The target is General stress protein FMN-binding split barrel domain-containing protein, from Bacteroidota.

Target sequence: MSIENLTHTKAIEKLKELSESARICMFCTNLTELPMNSRPMSLQECDNQGNLWFISSAESNKNFEIKEENKVQLFFMNNSNSEYLSIYGKAFIYKDKNTIEEQWSSLANAWFEEGKDDPKVTVIRVTPEETYYWDTKAGKFITMMSFVGAALTGSTTDNSDGVEGNLNIR

Starting binder sequence: LEEWLLKYDPQDVFMVVAGKLQDVIDNYKDTPKADSIAALYETMDDIRIMLEHGAVTDKQFNKFMKMVNDVMDKVQ

All structures and binding outcomes here are computed predictions, not experimental measurements.

## Candidate 1: K63->R

K63->R, in binder helix 4, performs on a par with the starting design in silico. Lysine hydrogen-bonds to the backbone of target N109 and rests against N109 and A110. Arginine's broader guanidinium group adds a hydrogen bond to the A110 backbone but gives up the packing on N109, apparently an even trade. The starting sequence remains the working design.

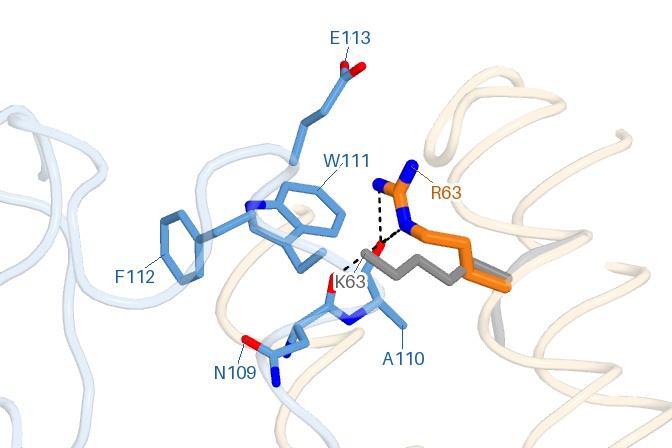
K63->R beside target N109, A110, W111, F112 and E113, with the old side chain gray, the new one orange and target residues blue. Throughout, dashed lines are the polar contacts of just the one model drawn; the text goes by what most predictions agree on, which may be fewer bonds.

## Candidate 2: Y8->K, F14->M, D26->M

Together, Y8->K, F14->M and D26->M underperform the working design by a wide margin in silico. Originally, binder Y8 lies against target R39 and P40, binder F14 against target A110 and W111, and binder D26 forms a salt bridge with target R23. The variant cannot be placed reliably, so its contacts are unknown. Losing aromatic surface, removing an acid and putting lysine near arginine could all contribute.

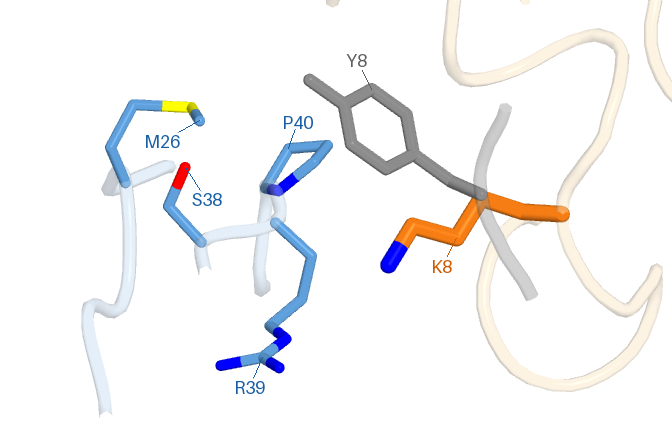
Y8->K near target M26, S38, R39 and P40, with the variant superimposed on the earlier design's pose.

## Candidate 3: Q22->N, I25->H, D26->E

The helix 2 mutations Q22->N, I25->H and D26->E greatly underperform in silico. Glutamine 22 touches target R23 and L107, whereas the shorter asparagine reaches only L107. Histidine loses isoleucine's contact with L107, while glutamate preserves the R23 salt bridge. Binder K63 and F64 also stop packing against target N109 and A110, respectively. Reduced nonpolar cover is a plausible cause, though no mutation is isolated.

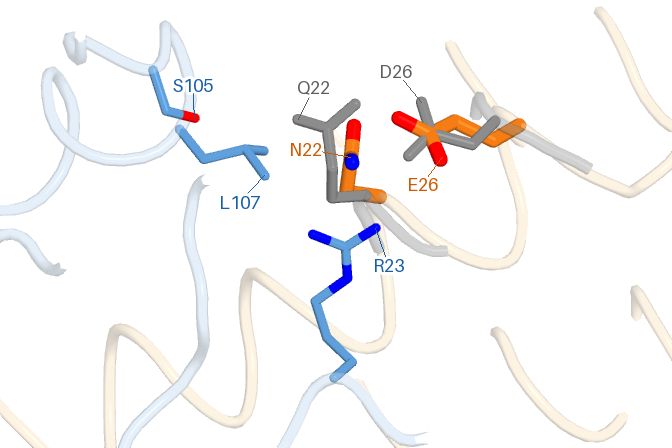
Q22->N and D26->E with target R23, S105 and L107.

## Candidate 4: V16->M

With V16->M in helix 2, the binder underperforms the working design in silico. Valine sits against target I24, P40 and M41. Methionine keeps I24 and P40 but loses M41, and binder W4 comes off P40. This patch seems to suit a compact, branched side chain better than a long, flexible one.

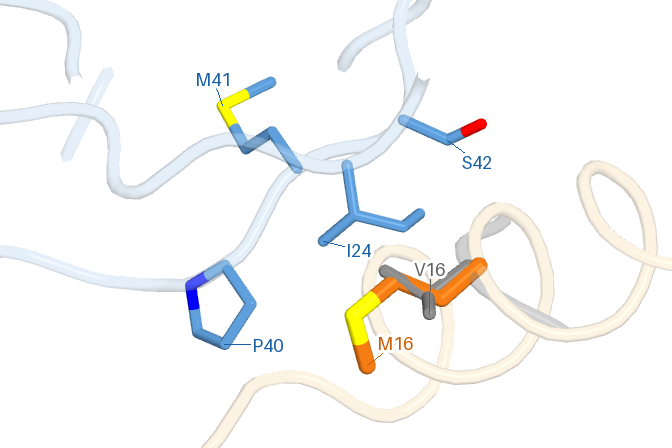
V16->M beside target I24, P40, M41 and S42.

## Candidate 5: A55->V

A55->V, in a binder loop, makes little difference in silico. Alanine and valine both merely graze target W111, so the added hydrophobic bulk probably has little to bury against. The mutation is not kept.

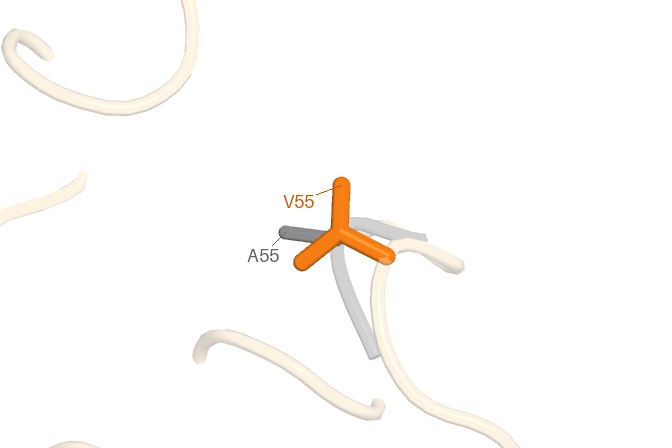
A55->V, with no target residue close enough to be drawn.

## Candidate 6: A18->L

A18->L, midway along helix 2, falls far short of the working design, underperforming heavily in silico. Both side chains touch target L107. With leucine, however, binder M15 leaves target A108, binder Q22 leaves target R23, and binder K63 loses its hydrogen bond to the target N109 backbone. This suggests that alanine permits a close approach that the larger residue obstructs.

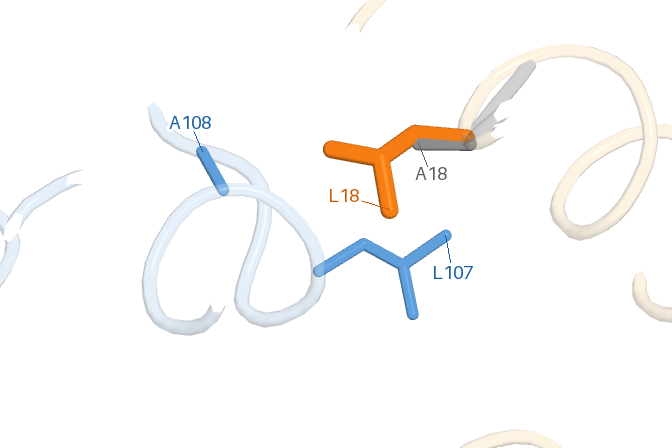
A18->L next to target L107 and A108.

## Candidate 7: Q11->F

Q11->F, near the start of helix 2, outperforms the working design in silico. Glutamine hydrogen-bonds to the backbone of target S57 and touches W111 and F112. Phenylalanine forfeits that bond, keeps both aromatic neighbors and adds packing against target I55 and S56. A ring appears to fill this largely hydrophobic site better than a polar amide. Q11->F enters the working design.

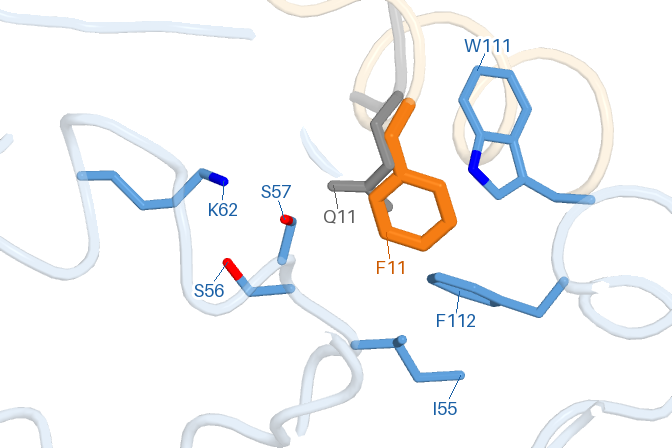
Q11->F among target I55, S56, S57, K62, W111 and F112.

## Candidate 8: I49->L, K63->R, N69->K

Combining I49->L, K63->R and N69->K roughly matches the new working design in silico. Binder positions 49 and 69 have no persistent target contact before or after. Binder K63 now only leans on target A110, and arginine adds hydrogen bonds to the N109 and A110 backbones. A salt bridge between binder K59 and target E113 disappears, possibly offsetting that gain. None of these mutations is carried forward.

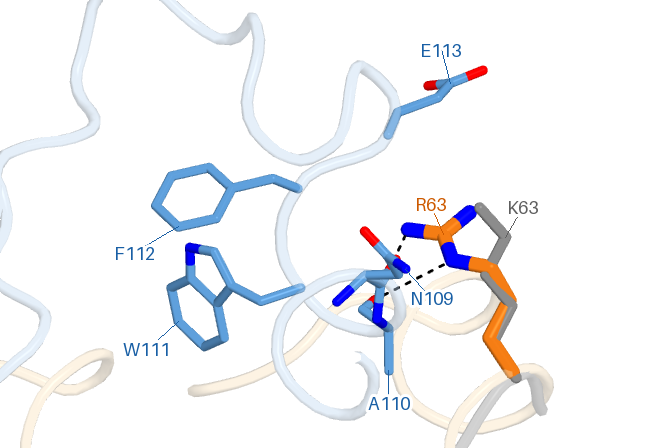
K63->R alongside target N109, A110, W111, F112 and E113.

## Candidate 9: F14->V

The helix 2 mutation F14->V underperforms sharply in silico. Valine still touches target W111, as phenylalanine does, but offers no broad ring to the indole. Although binder F11 gains contact with target S57, binder Q22, K59 and M67 lose their contacts with target R23, E113 and A110, respectively. The large ring may help seat the whole binder.

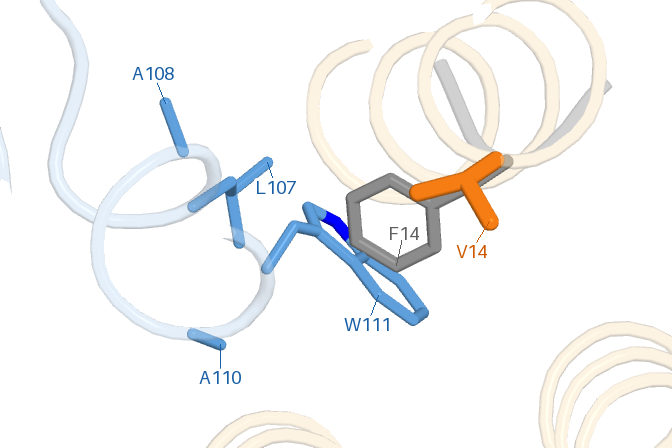
F14->V with target L107, A108, A110 and W111.

## Candidate 10: Y8->I, G19->N, L21->E

A binder carrying Y8->I, G19->N and L21->E greatly underperforms in silico. Isoleucine keeps tyrosine's contact with target R39 but loses P40. Asparagine packs against and hydrogen-bonds to target S42, which glycine only brushes. Glutamate replaces leucine against target L107, putting a charge on a nonpolar surface, probably at a cost.

Elsewhere, binder D9 and D12 pick up target S60 and M41, respectively, while binder W4 leaves target P40 and binder Q22 and D23 stop packing against target R23. The result cannot be assigned to one mutation.

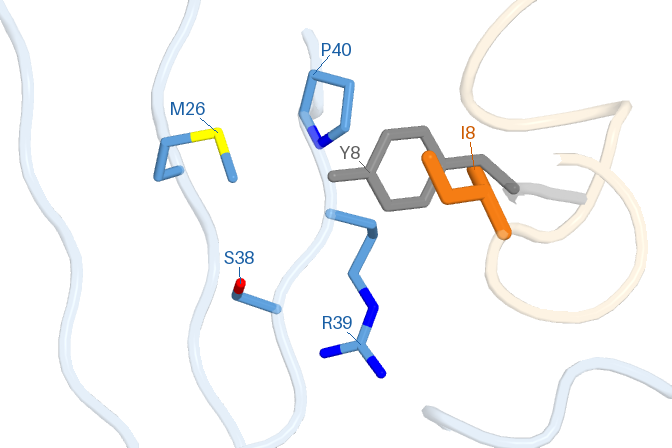
Y8->I near target M26, S38, R39 and P40.

## Candidate 11: W4->F, K29->E, T43->I

In silico, W4->F, K29->E and T43->I come out about level with the working design. Phenylalanine takes over tryptophan's contact between helix 1 and target P40, suggesting that a smaller ring suffices. Binder positions 29 and 43 make no lasting contact in either form. The working design is unchanged.

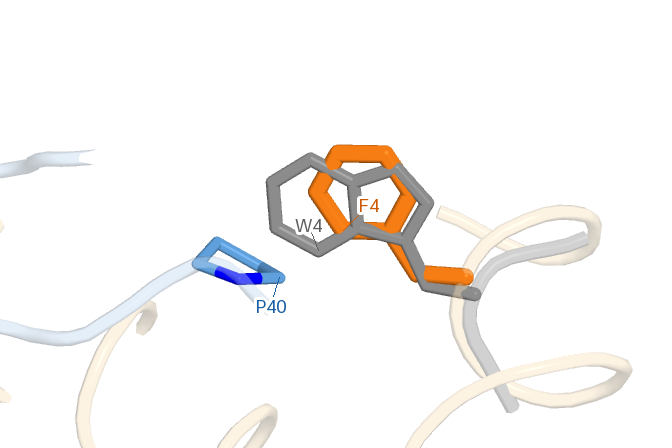
W4->F beside target P40.

## Candidate 12: Q60->T, K63->F, M67->T

Changing helix 4 with Q60->T, K63->F and M67->T gives a binder that underperforms in silico. Position 60 shifts its packing and backbone hydrogen bond from target W111 to A110. Phenylalanine 63 adds target N109 to lysine's contact with A110, while threonine 67 keeps target L107 but loses A110. Binder Q22 and I25 also leave L107, and binder K59 loses its salt bridge to target E113. The shorter threonines may alter the seating, but their effect is confounded with the phenylalanine's.

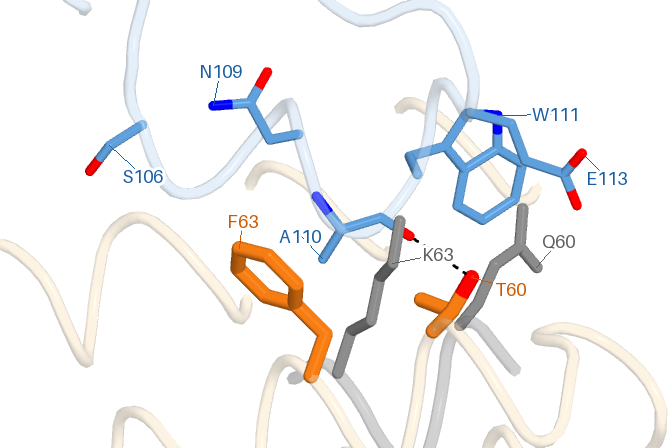
K63->F and Q60->T with target S106, N109, A110, W111 and E113.

## Candidate 13: A18->L

A18->L, now made in the F11 background, severely underperforms in silico. Leucine again keeps alanine's contact with target L107, but this time binder F64 loses target A110. The same outcome in both backgrounds, despite different lost contacts, supports the inference that position 18 has little spare room.

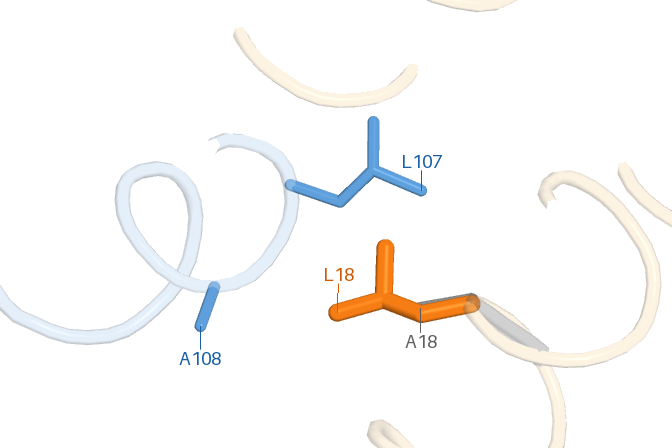
A18->L beside target L107 and A108.

## Candidate 14: L21->V, D23->N, K63->L

L21->V, D23->N and K63->L jointly underperform the working design in silico. Positions 21 and 63 still touch target L107 and A110, respectively. Asparagine 23 stays against target R23, but a hydrogen bond replaces the salt bridge. Binder Q22 loses both R23 and L107, and binder I25 loses L107. Either the missing charge or the looser packing along helix 2 could be responsible.

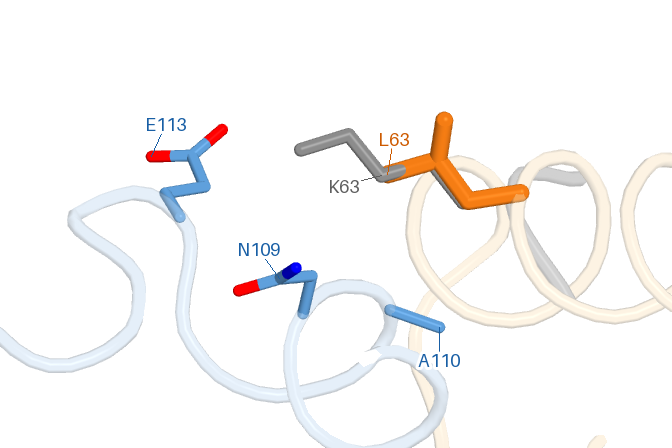
K63->L near target N109, A110 and E113.

## Candidate 15: F11->L, M15->R, V16->G

With F11->L, M15->R and V16->G, all in helix 2, the design underperforms drastically in silico. Beforehand, binder F11 meets target I55, S56, W111 and F112; binder M15 skims target S42, Q44, I55 and A108; and binder V16 covers target I24, P40 and M41. No dependable bound arrangement emerges for the variant. Possible reasons include the lost ring, a charge in partly nonpolar surroundings, and a glycine that removes packing and tends to destabilize helices.

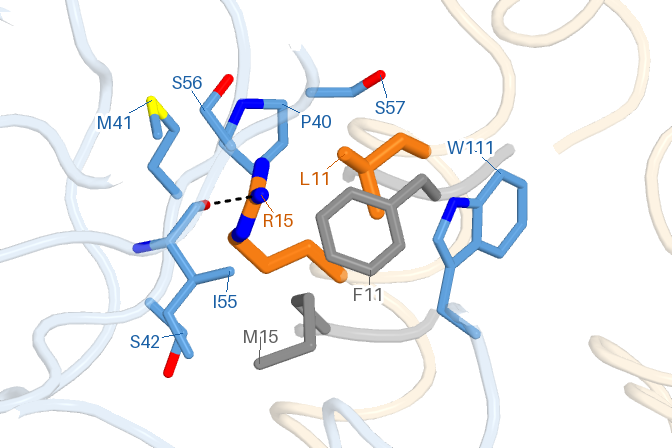
F11->L and M15->R with target P40, M41, S42, I55, S56, S57 and W111.

## Candidate 16: P10->E, D12->W, A18->V

The combination P10->E, D12->W and A18->V underperforms by a large margin in silico. Position 10 hardly reaches target W111 either way. Tryptophan 12 exchanges aspartate's salt bridge to target K62 for packing against target R39, S60 and F64. Valine 18 stays on target L107, while binder Q22 leaves target R23. Crowding at position 18 would fit the leucine results, but the lost salt bridge may matter too.

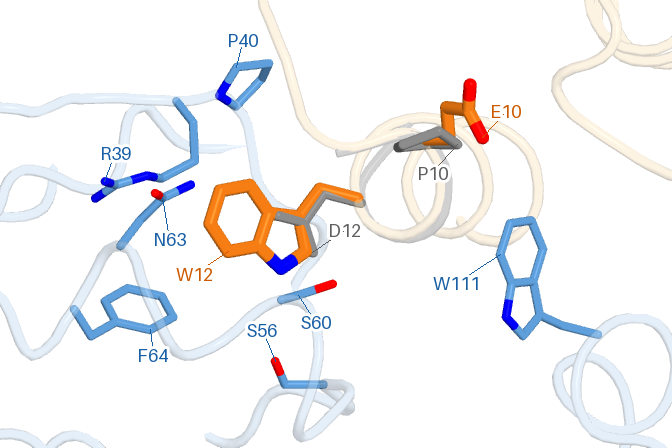
D12->W and P10->E among target R39, P40, S56, S60, N63, F64 and W111.

## Candidate 17: E2->S, A55->K, K63->R

Together, E2->S, A55->K and K63->R outperform the working design in silico. Position 2 has no stable target contact, and position 55 only grazes target W111, before and after. Arginine 63 keeps lysine's packing on target A110, adds a hydrogen bond to its backbone and reaches target E113, which loses its salt bridge to binder K59.

Arginine cannot take sole credit, since it brings no gain in candidates 1 and 8. The more positive net charge might help, but the contacts do not settle this. All three mutations join the working design.

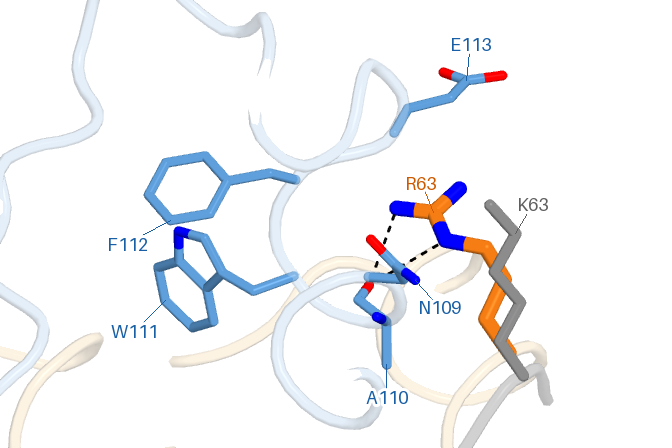
K63->R with target N109, A110, W111, F112 and E113.

## Candidate 18: Q60->M

Q60->M, in helix 4, greatly underperforms the updated working design in silico. Glutamine both rests against target W111 and hydrogen-bonds to its backbone. Methionine preserves only the packing. Binder R63 gains a hydrogen bond to the target N109 backbone, but this appears insufficient to make up for the missing amide.

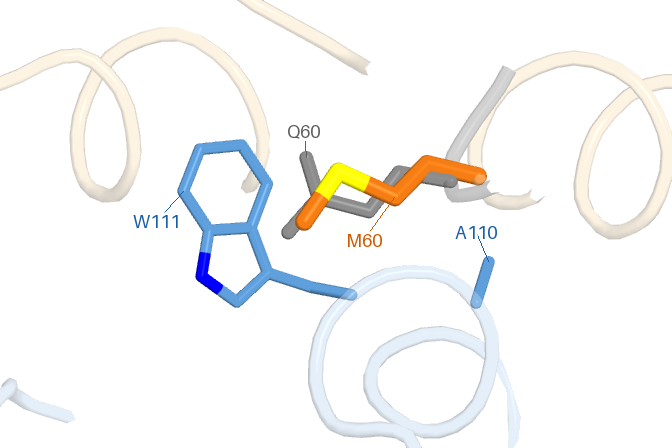
Q60->M beside target A110 and W111.

## The resulting design

The best design overall is candidate 17, carrying E2->S, Q11->F, A55->K and K63->R. It far outperforms the starting design in silico, and its interface is predicted with confidence.

Final binder sequence: LSEWLLKYDPFDVFMVVAGKLQDVIDNYKDTPKADSIAALYETMDDIRIMLEHGKVTDKQFNRFMKMVNDVMDKVQ

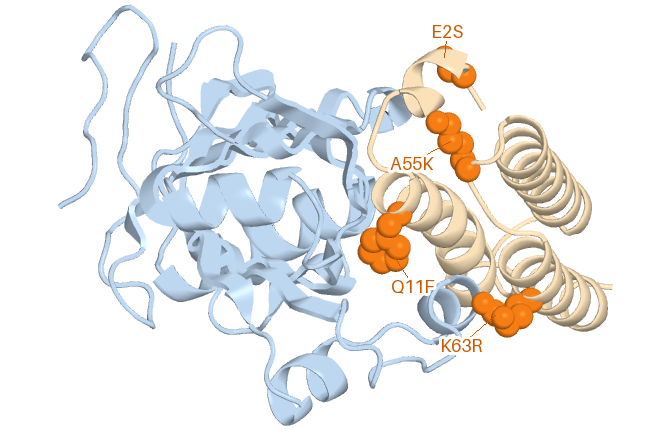
The final complex, with the target pale blue, the binder pale orange and side chains that differ from the start as orange spheres.

## What the predictions favor

The predictions favor a closely fitted hydrophobic face on binder helix 2. They prefer phenylalanine at position 11, against target I55, W111 and F112, and at position 14, against target A110 and W111. Compact valine at 16 suits target I24, P40 and M41, and small alanine at 18 suits target L107. On helix 4, they favor glutamine at 60, hydrogen-bonded to the target W111 backbone. Single mutations support each of these preferences.

Combined mutations give weaker support for keeping binder Y8 on target R39 and P40, nonpolar binder L21, I25 and M67 around target L107, and acids at 12 for target K62 and at 23 and 26 for target R23. Position 63 accepts lysine or arginine, while positions 4 and 55 appear to allow some variation.

The predictions disfavor extra bulk at 18, a longer side chain at 16, a small one at 14 and loss of the amide at 60. Less certainly, they also disfavor neutralizing the interface acids or replacing the hydrophobic residues around target L107 with polar ones.